Interviewer: The target is the signal recognition particle 19 kDa protein of a Thermoplasmatota archaeon: MVRKERKTWIIYPEYFDKSKSRSEGRRVPTELSVSSPKLKEIGAILDSLDIPNRLEKYQHHPASWYEGNGRVFIPKQKGSKQEILKIIAEKLKERKKEQ

The starting nanobody is: QVQLQESGGGLVQAGGSLRLSCAASGSLSIFDDLGWYRQAPGKQRELVAAIKPGGRIVYANSVKGRFTISRDNAANTVYLQMNSLKPEDTAVYYCNVQRYISEDEAYEYWGQGTQVTVSS

A model of the two together, with the target as the first chain:
Amino acid sequence: MVRKERKTWIIYPEYFDKSKSRSEGRRVPTELSVSSPKLKEIGAILDSLDIPNRLEKYQHHPASWYEGNGRVFIPKQKGSKQEILKIIAEKLKERKKEQ
Amino acid sequence: QVQLQESGGGLVQAGGSLRLSCAASGSLSIFDDLGWYRQAPGKQRELVAAIKPGGRIVYANSVKGRFTISRDNAANTVYLQMNSLKPEDTAVYYCNVQRYISEDEAYEYWGQGTQVTVSS
């Protein structure tokens, strides 16, 4: 069976990391960011939103900031990527109870 | 439309070797990320090895030193040489290639998979 090409979005834990500047990978406002976002947490949130997802962990020293803590692949969703990122960020904050 | 076909899987005793091939129906040179993934029963598909933009190679820790990914652009084929195989390596192995639109968006293509079974 031959699979057709698919447009996917790639999401990195650094997108939500309060300790990162935008040039270091943050993609949501600091007010929506959390300390030490984890790949498994993002996966669990996507599962709770009924969004198919695939986690990819890197066990080696990565060449770039965005590969160091792994990444998540999701099919392109309706709406903007920024909208889904903000939803994920809000859920991460709920889980971590940011001060 | 790019098609990927894996081959080279099969049954092998622990300690043995297999070489997987992933033949593309078009040029591999248009892809930015080439890789092998595997999925054992009841587990999520996981990265095994990848060739990243610029030629940097990444391996899962569980296969480092035993597996080698390579490519032959003239043959439009990606290889996975698997040595010192263990029963834990038993899985369906999938070829994956990606053409990035940006650092965080891509077109992604999968093969159908080839079964590797390692008996003790």

How does it sit?

Designer: Numbering each chain sequentially, the binder's CDR3 runs along a target strand, with Asp104, Ala106 and Glu108 pairing backbones with the target's Ile10, Thr8 and Arg6. CDR1, CDR2 and the framework also make contact. All structures and outcomes here are computed, and no binder has been made or measured.

Interviewer: What happens with Lys52Arg and Ala106Lys?

Designer: Predicted affinity falls sharply, and no reliable pose emerges. The binder's Lys52 originally lies against the target's Tyr58, and Ala106 against Thr8. A long, positive side chain may fit poorly beside this basic strand, though either mutation could be responsible.

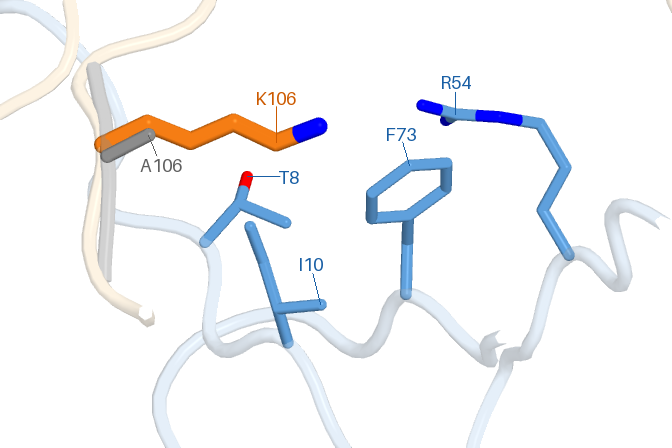
Ala106Lys near the target's Thr8 and Ile10, with the old side chain gray, the new orange and target residues blue. The close-ups each come from a single predicted structure, whose polar contacts are dashed; the discussion ignores those that don't recur across predictions.

Interviewer: And Tyr59Trp with Glu108Phe?

Designer: This pair is expected to hurt badly, leaving the placement uncertain. The binder's Tyr59 only grazes the target, but Glu108 forms a salt bridge with the target's Arg54, which phenylalanine cannot replace.

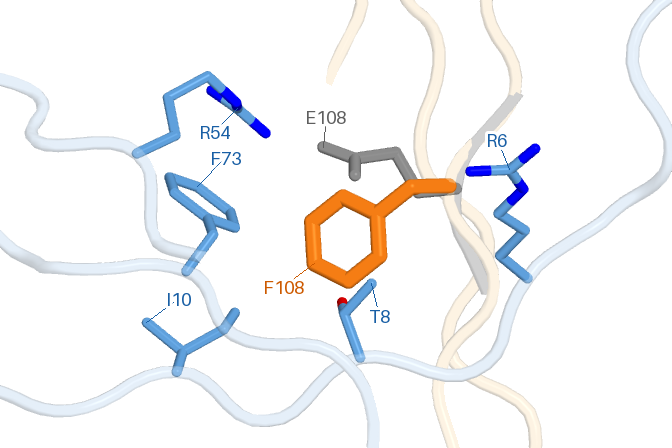
Glu108Phe overlaid on the earlier pose, near the target's Arg6, Thr8 and Arg54.

Interviewer: Suppose Lys52Arg comes with Glu103His?

Designer: Predicted affinity rises, making this the incumbent, the best design so far. Arg52 trades the target's Tyr58 for a salt bridge with its Glu56. His103 keeps a backbone hydrogen bond to the target's Tyr12 and adds packing against Tyr12, Trp65 and Tyr66. Either could help, and Lys106 now looks the likelier culprit earlier.

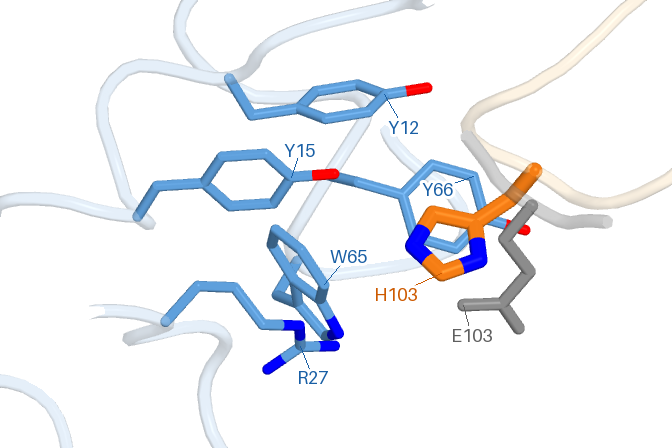
Glu103His beside the target's Tyr12, Trp65 and Tyr66.

Interviewer: What about Arg56Lys and Ile101Phe?

Designer: Predicted affinity decreases. Both old residues only brush the target here, whereas Lys56 pairs with its Glu67 and Phe101 rests on its Lys7. Those contacts don't explain the loss.

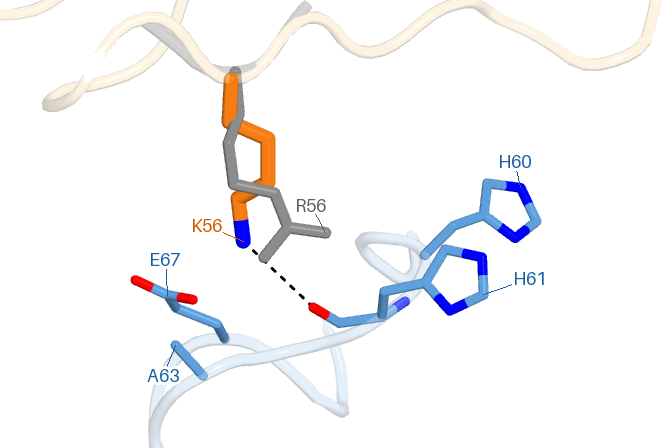
Arg56Lys near the target's His60, His61 and Glu67.

Interviewer: Ala106Val alone?

Designer: It is expected to help, and joins the incumbent. Valine keeps the backbone pairing with the target's Thr8 and now packs against it. Its compact, branched side chain suits a strand, apparently outweighing packing lost at the binder's Tyr100 and Tyr109.

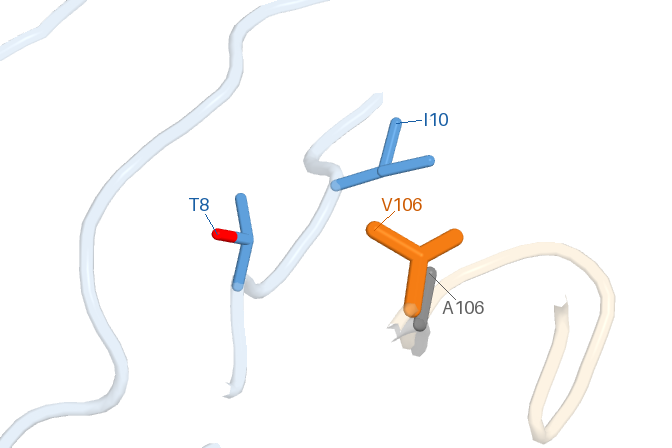
Ala106Val beside the target's Thr8 and Ile10.

Interviewer: How do Tyr100Trp and His103Tyr fare?

Designer: Predicted affinity falls steeply, and the binder docks differently. Position 100 swaps its hydrogen bond to the target's Arg71 for packing around Arg54 and Phe73, while position 103 leaves the target's Tyr12. Tryptophan may be too bulky for the original arrangement.

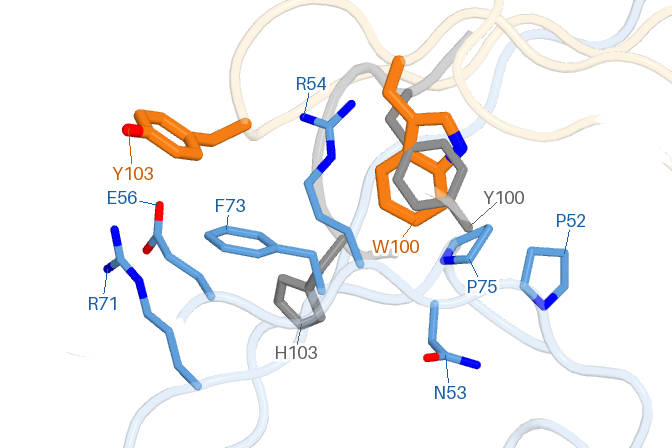
His103Tyr and Tyr100Trp, with the old binder overlaid on the new pose, near the target's Arg54, Glu56 and Phe73.

Interviewer: Asp104Ile together with Glu108Leu?

Designer: Predicted affinity decreases greatly, with no trustworthy pose. Asp104 hydrogen-bonds to the target's Tyr15 and pairs with its Lys81, while Glu108 pairs with its Arg54. Hydrophobic replacements probably strip both anchors from this positive surface.

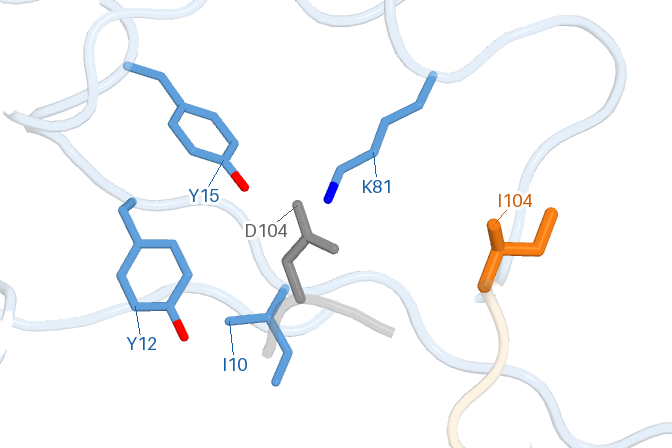
Asp104Ile overlaid on the earlier pose, near the target's Ile10, Tyr15 and Lys81.

Interviewer: What do Asp33Glu and Gln98Leu do?

Designer: Predicted affinity increases, and both carry forward. In the incumbent, the old residues hardly reach the target. The longer Glu33 forms a salt bridge with its Arg71, and Leu98 sets a hydrophobic side chain against its Phe73. The binder's Tyr100 loses its bond to Arg71, and neither mutation can take sole credit.

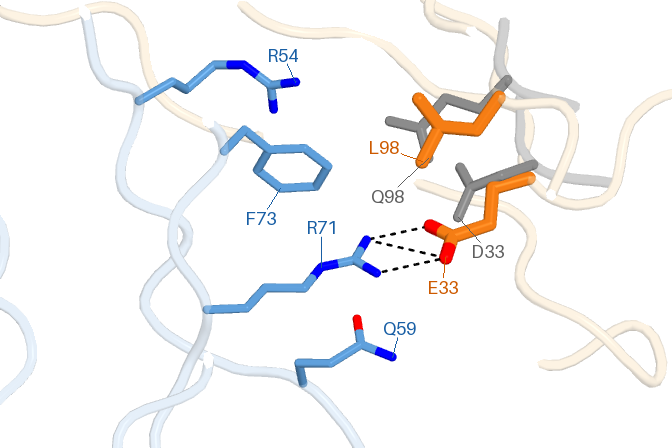
Gln98Leu and Asp33Glu near the target's Arg71 and Phe73.

Interviewer: Consider Asp104Leu with Tyr107Ile.

Designer: That is expected to hurt. Leu104 still touches the target's Lys81, but loses the salt bridges to Lys81 and Arg27, the bond to Tyr15 and the pairing with Ile10. Ile107 keeps the target's Glu5 but lets go of Lys7. The missing aspartate probably matters more.

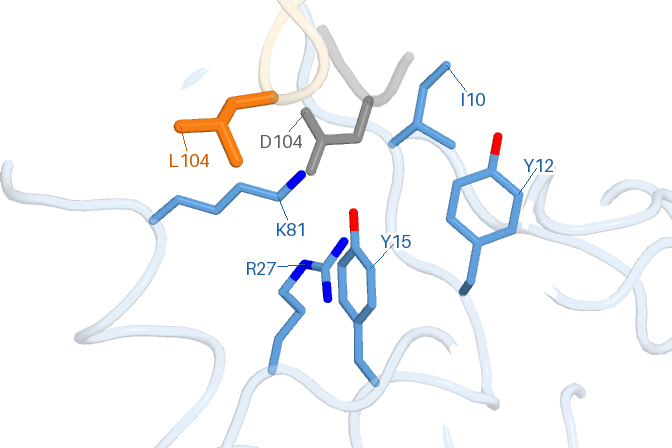
Asp104Leu near the target's Tyr15, Arg27 and Lys81.

Interviewer: And Glu105Leu?

Designer: Predicted affinity holds about level, so the incumbent stays. Leucine keeps the packing on the target's Trp9 without the salt bridge to its Lys76, suggesting this charge is dispensable.

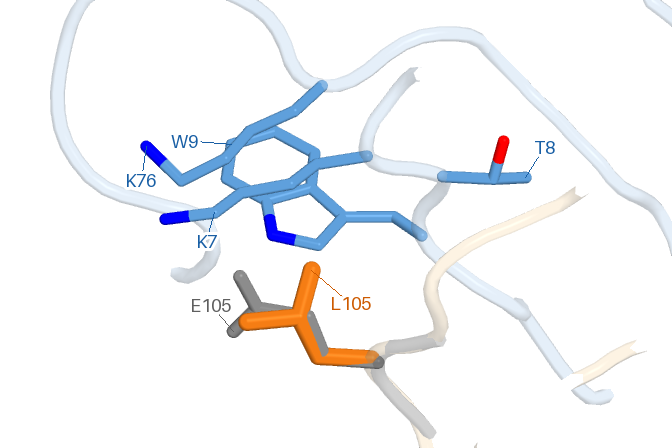
Glu105Leu near the target's Trp9 and Lys76.

Interviewer: What about His103Arg?

Designer: There is little change in predicted affinity, and it isn't kept. Histidine's hydrogen bonds to the target's Tyr12 and Arg27 give way to a like charge near Arg27. Contacts regained by the binder's Arg52 and Tyr100 may compensate.

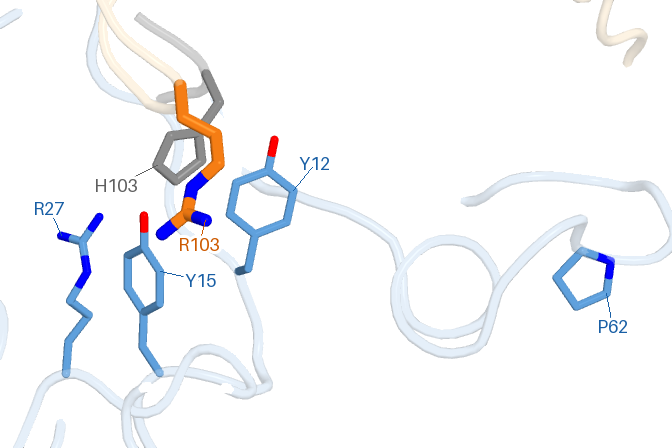
His103Arg near the target's Tyr12 and Arg27.

Interviewer: Arg52Tyr plus Tyr100Val?

Designer: Predicted affinity falls. Tyr52 packs on the target's Tyr58, but makes only a hydrogen bond to its Glu56 where arginine had a salt bridge. Position 100 loses an already faint contact, so the charge at 52 is the more visible loss.

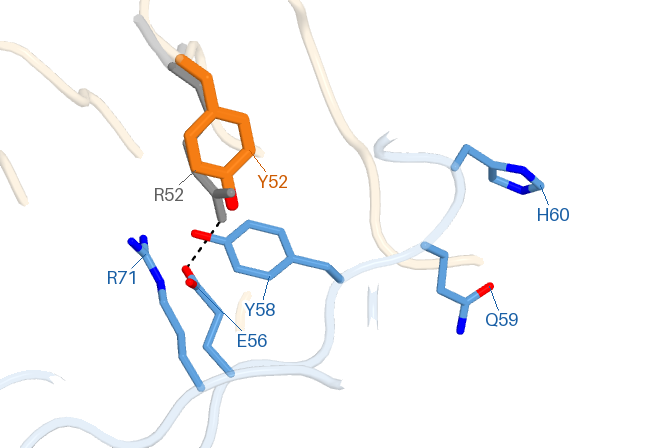
Arg52Tyr near the target's Glu56, Tyr58 and Arg71.

Interviewer: How about His103Tyr with Glu105Tyr?

Designer: Predicted affinity rises, giving a new incumbent. Tyr103 retains the bonds to the target's Tyr12 and Arg27 and nestles against Tyr12, Trp65 and Tyr66. Tyr105 gives up a salt bridge to spread over the target's Lys7, Thr8, Trp9 and Lys76. Broad rings plausibly cover these patches better, and Trp100 becomes the main suspect for the earlier change of pose.

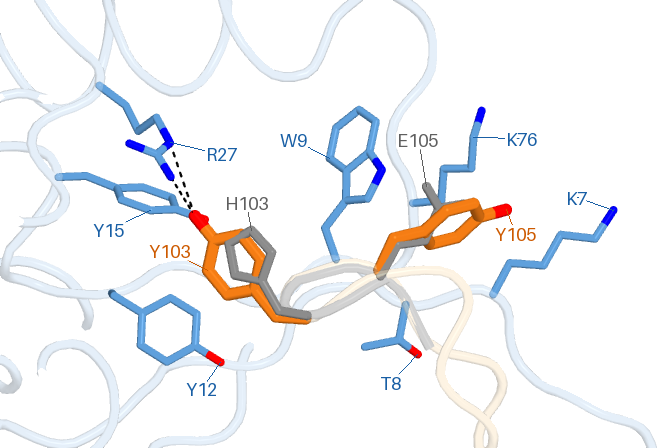
His103Tyr and Glu105Tyr near the target's Lys7, Trp9, Tyr12 and Arg27.

Interviewer: Tyr59Phe?

Designer: Predicted affinity is essentially unchanged, and the incumbent stands. The binder's tyrosine has no lasting target contact, and phenylalanine merely skims the target's His60.

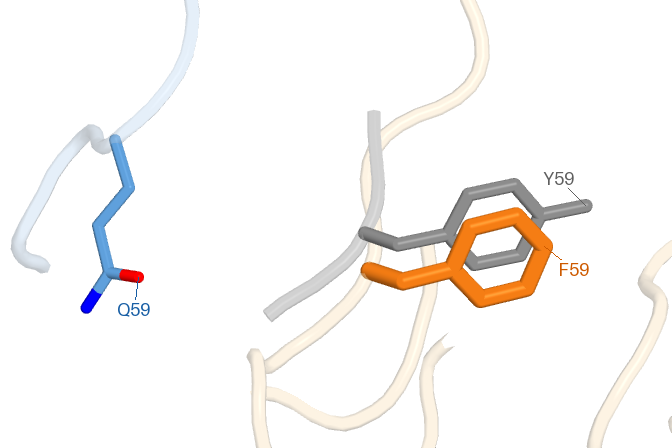
Tyr59Phe near the target's Gln59.

Interviewer: What does Glu108Gln do?

Designer: It is expected to hurt severely. The salt bridge with the target's Arg54 disappears and the pose shifts, with the backbone pairing to the target's Lys4 instead of Arg6. Glutamine is nearly glutamate's shape, so the charge probably holds the strand in register.

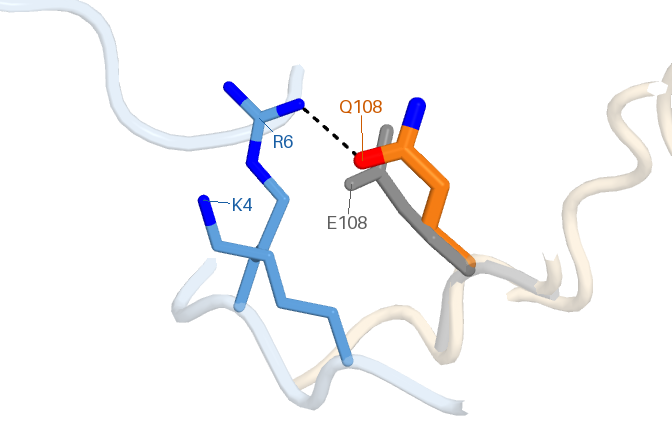
Glu108Gln, with the old binder overlaid on the new pose, near the target's Lys4 and Arg6.

Interviewer: Arg56Ile and Tyr103Pro?

Designer: Predicted affinity decreases. Ile56 loses arginine's contacts with the target's Ala63 and Glu67, while Pro103 gives up tyrosine's aromatic packing and hydrogen bonds. Either loss could account for it.

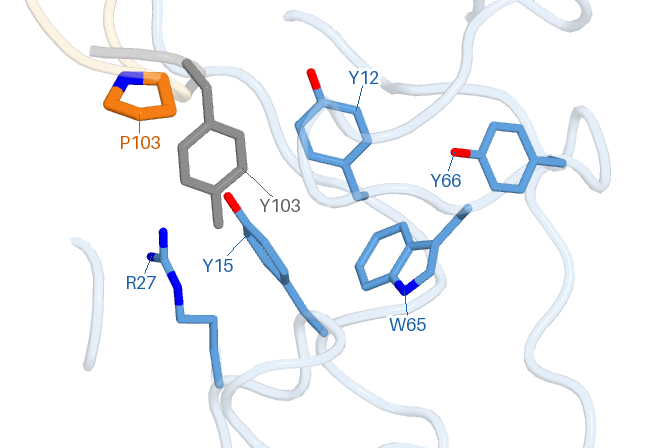
Tyr103Pro near the target's Tyr12, Arg27, Trp65 and Tyr66.

Interviewer: And Val106Pro?

Designer: Predicted affinity falls drastically, and no convincing pose remains. Valine packs on the target's Thr8 and Ile10 and pairs backbones with Thr8. Proline lacks the backbone NH, so it likely breaks that pairing.

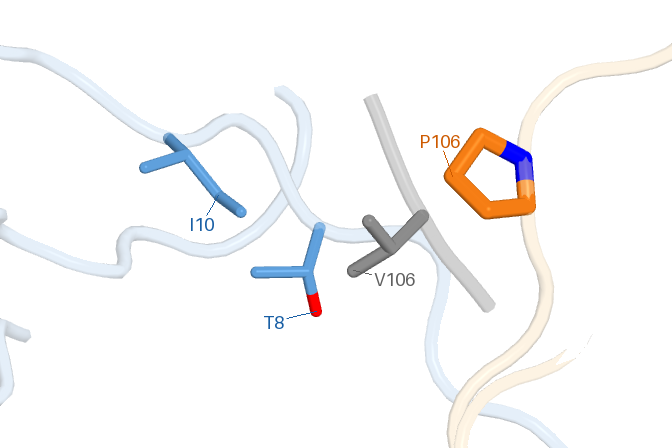
Val106Pro overlaid on the earlier pose, beside the target's Thr8 and Ile10.

Interviewer: What about Asp104Tyr with Tyr105Ile?

Designer: The decrease in predicted affinity is large, and the binder sits differently. Position 104 abandons the target's Ile10, Tyr15 and Lys81 to pair with Thr8, while position 105 moves from its Trp9 patch to Glu5. Since leucine is tolerated at 105, losing the aspartate is the likelier cause.

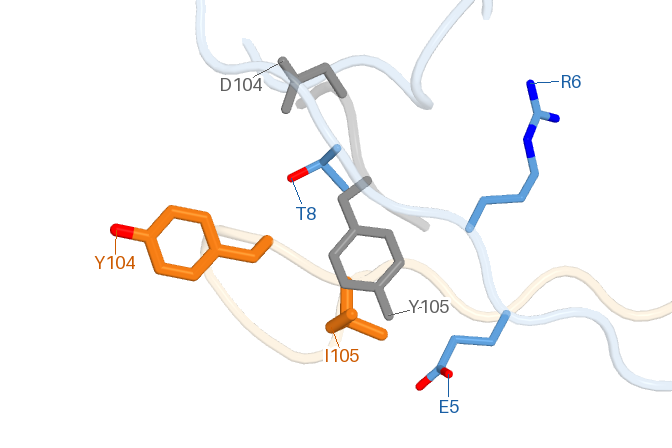
Asp104Tyr and Tyr105Ile, with the old binder overlaid on the new pose, near the target's Glu5, Arg6 and Thr8.

Interviewer: Which design comes out best?

Designer: The mutant carrying Asp33Glu, Lys52Arg, Gln98Leu, Glu103Tyr, Glu105Tyr and Ala106Val, with predicted affinity far above the start and a confidently modelled interface: QVQLQESGGGLVQAGGSLRLSCAASGSLSIFDELGWYRQAPGKQRELVAAIRPGGRIVYANSVKGRFTISRDNAANTVYLQMNSLKPEDTAVYYCNVLRYISYDYVYEYWGQGTQVTVSS

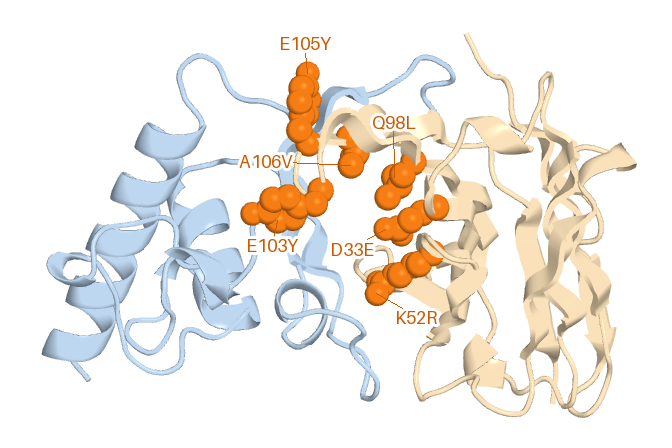
The final complex, with the target pale blue, the binder pale orange and side chains that differ from the start as orange spheres.

Interviewer: So what does this target want?

Designer: The predictions favor a CDR3 paired along the target's strand, anchored by Asp104 at the target's Tyr15 and Lys81 and by Glu108 at its Arg54. Between those acids, they favor a compact valine at 106. Tyrosines at 103 and 105 suit the target's Tyr12 and Trp9 patches, and Glu33, Arg52 and Leu98 complement its Arg71, Glu56 and Phe73, though these all arrive in paired mutations. The predictions argue against removing either anchoring charge or putting proline at 106, and less certainly against lysine at 106 or tryptophan at 100.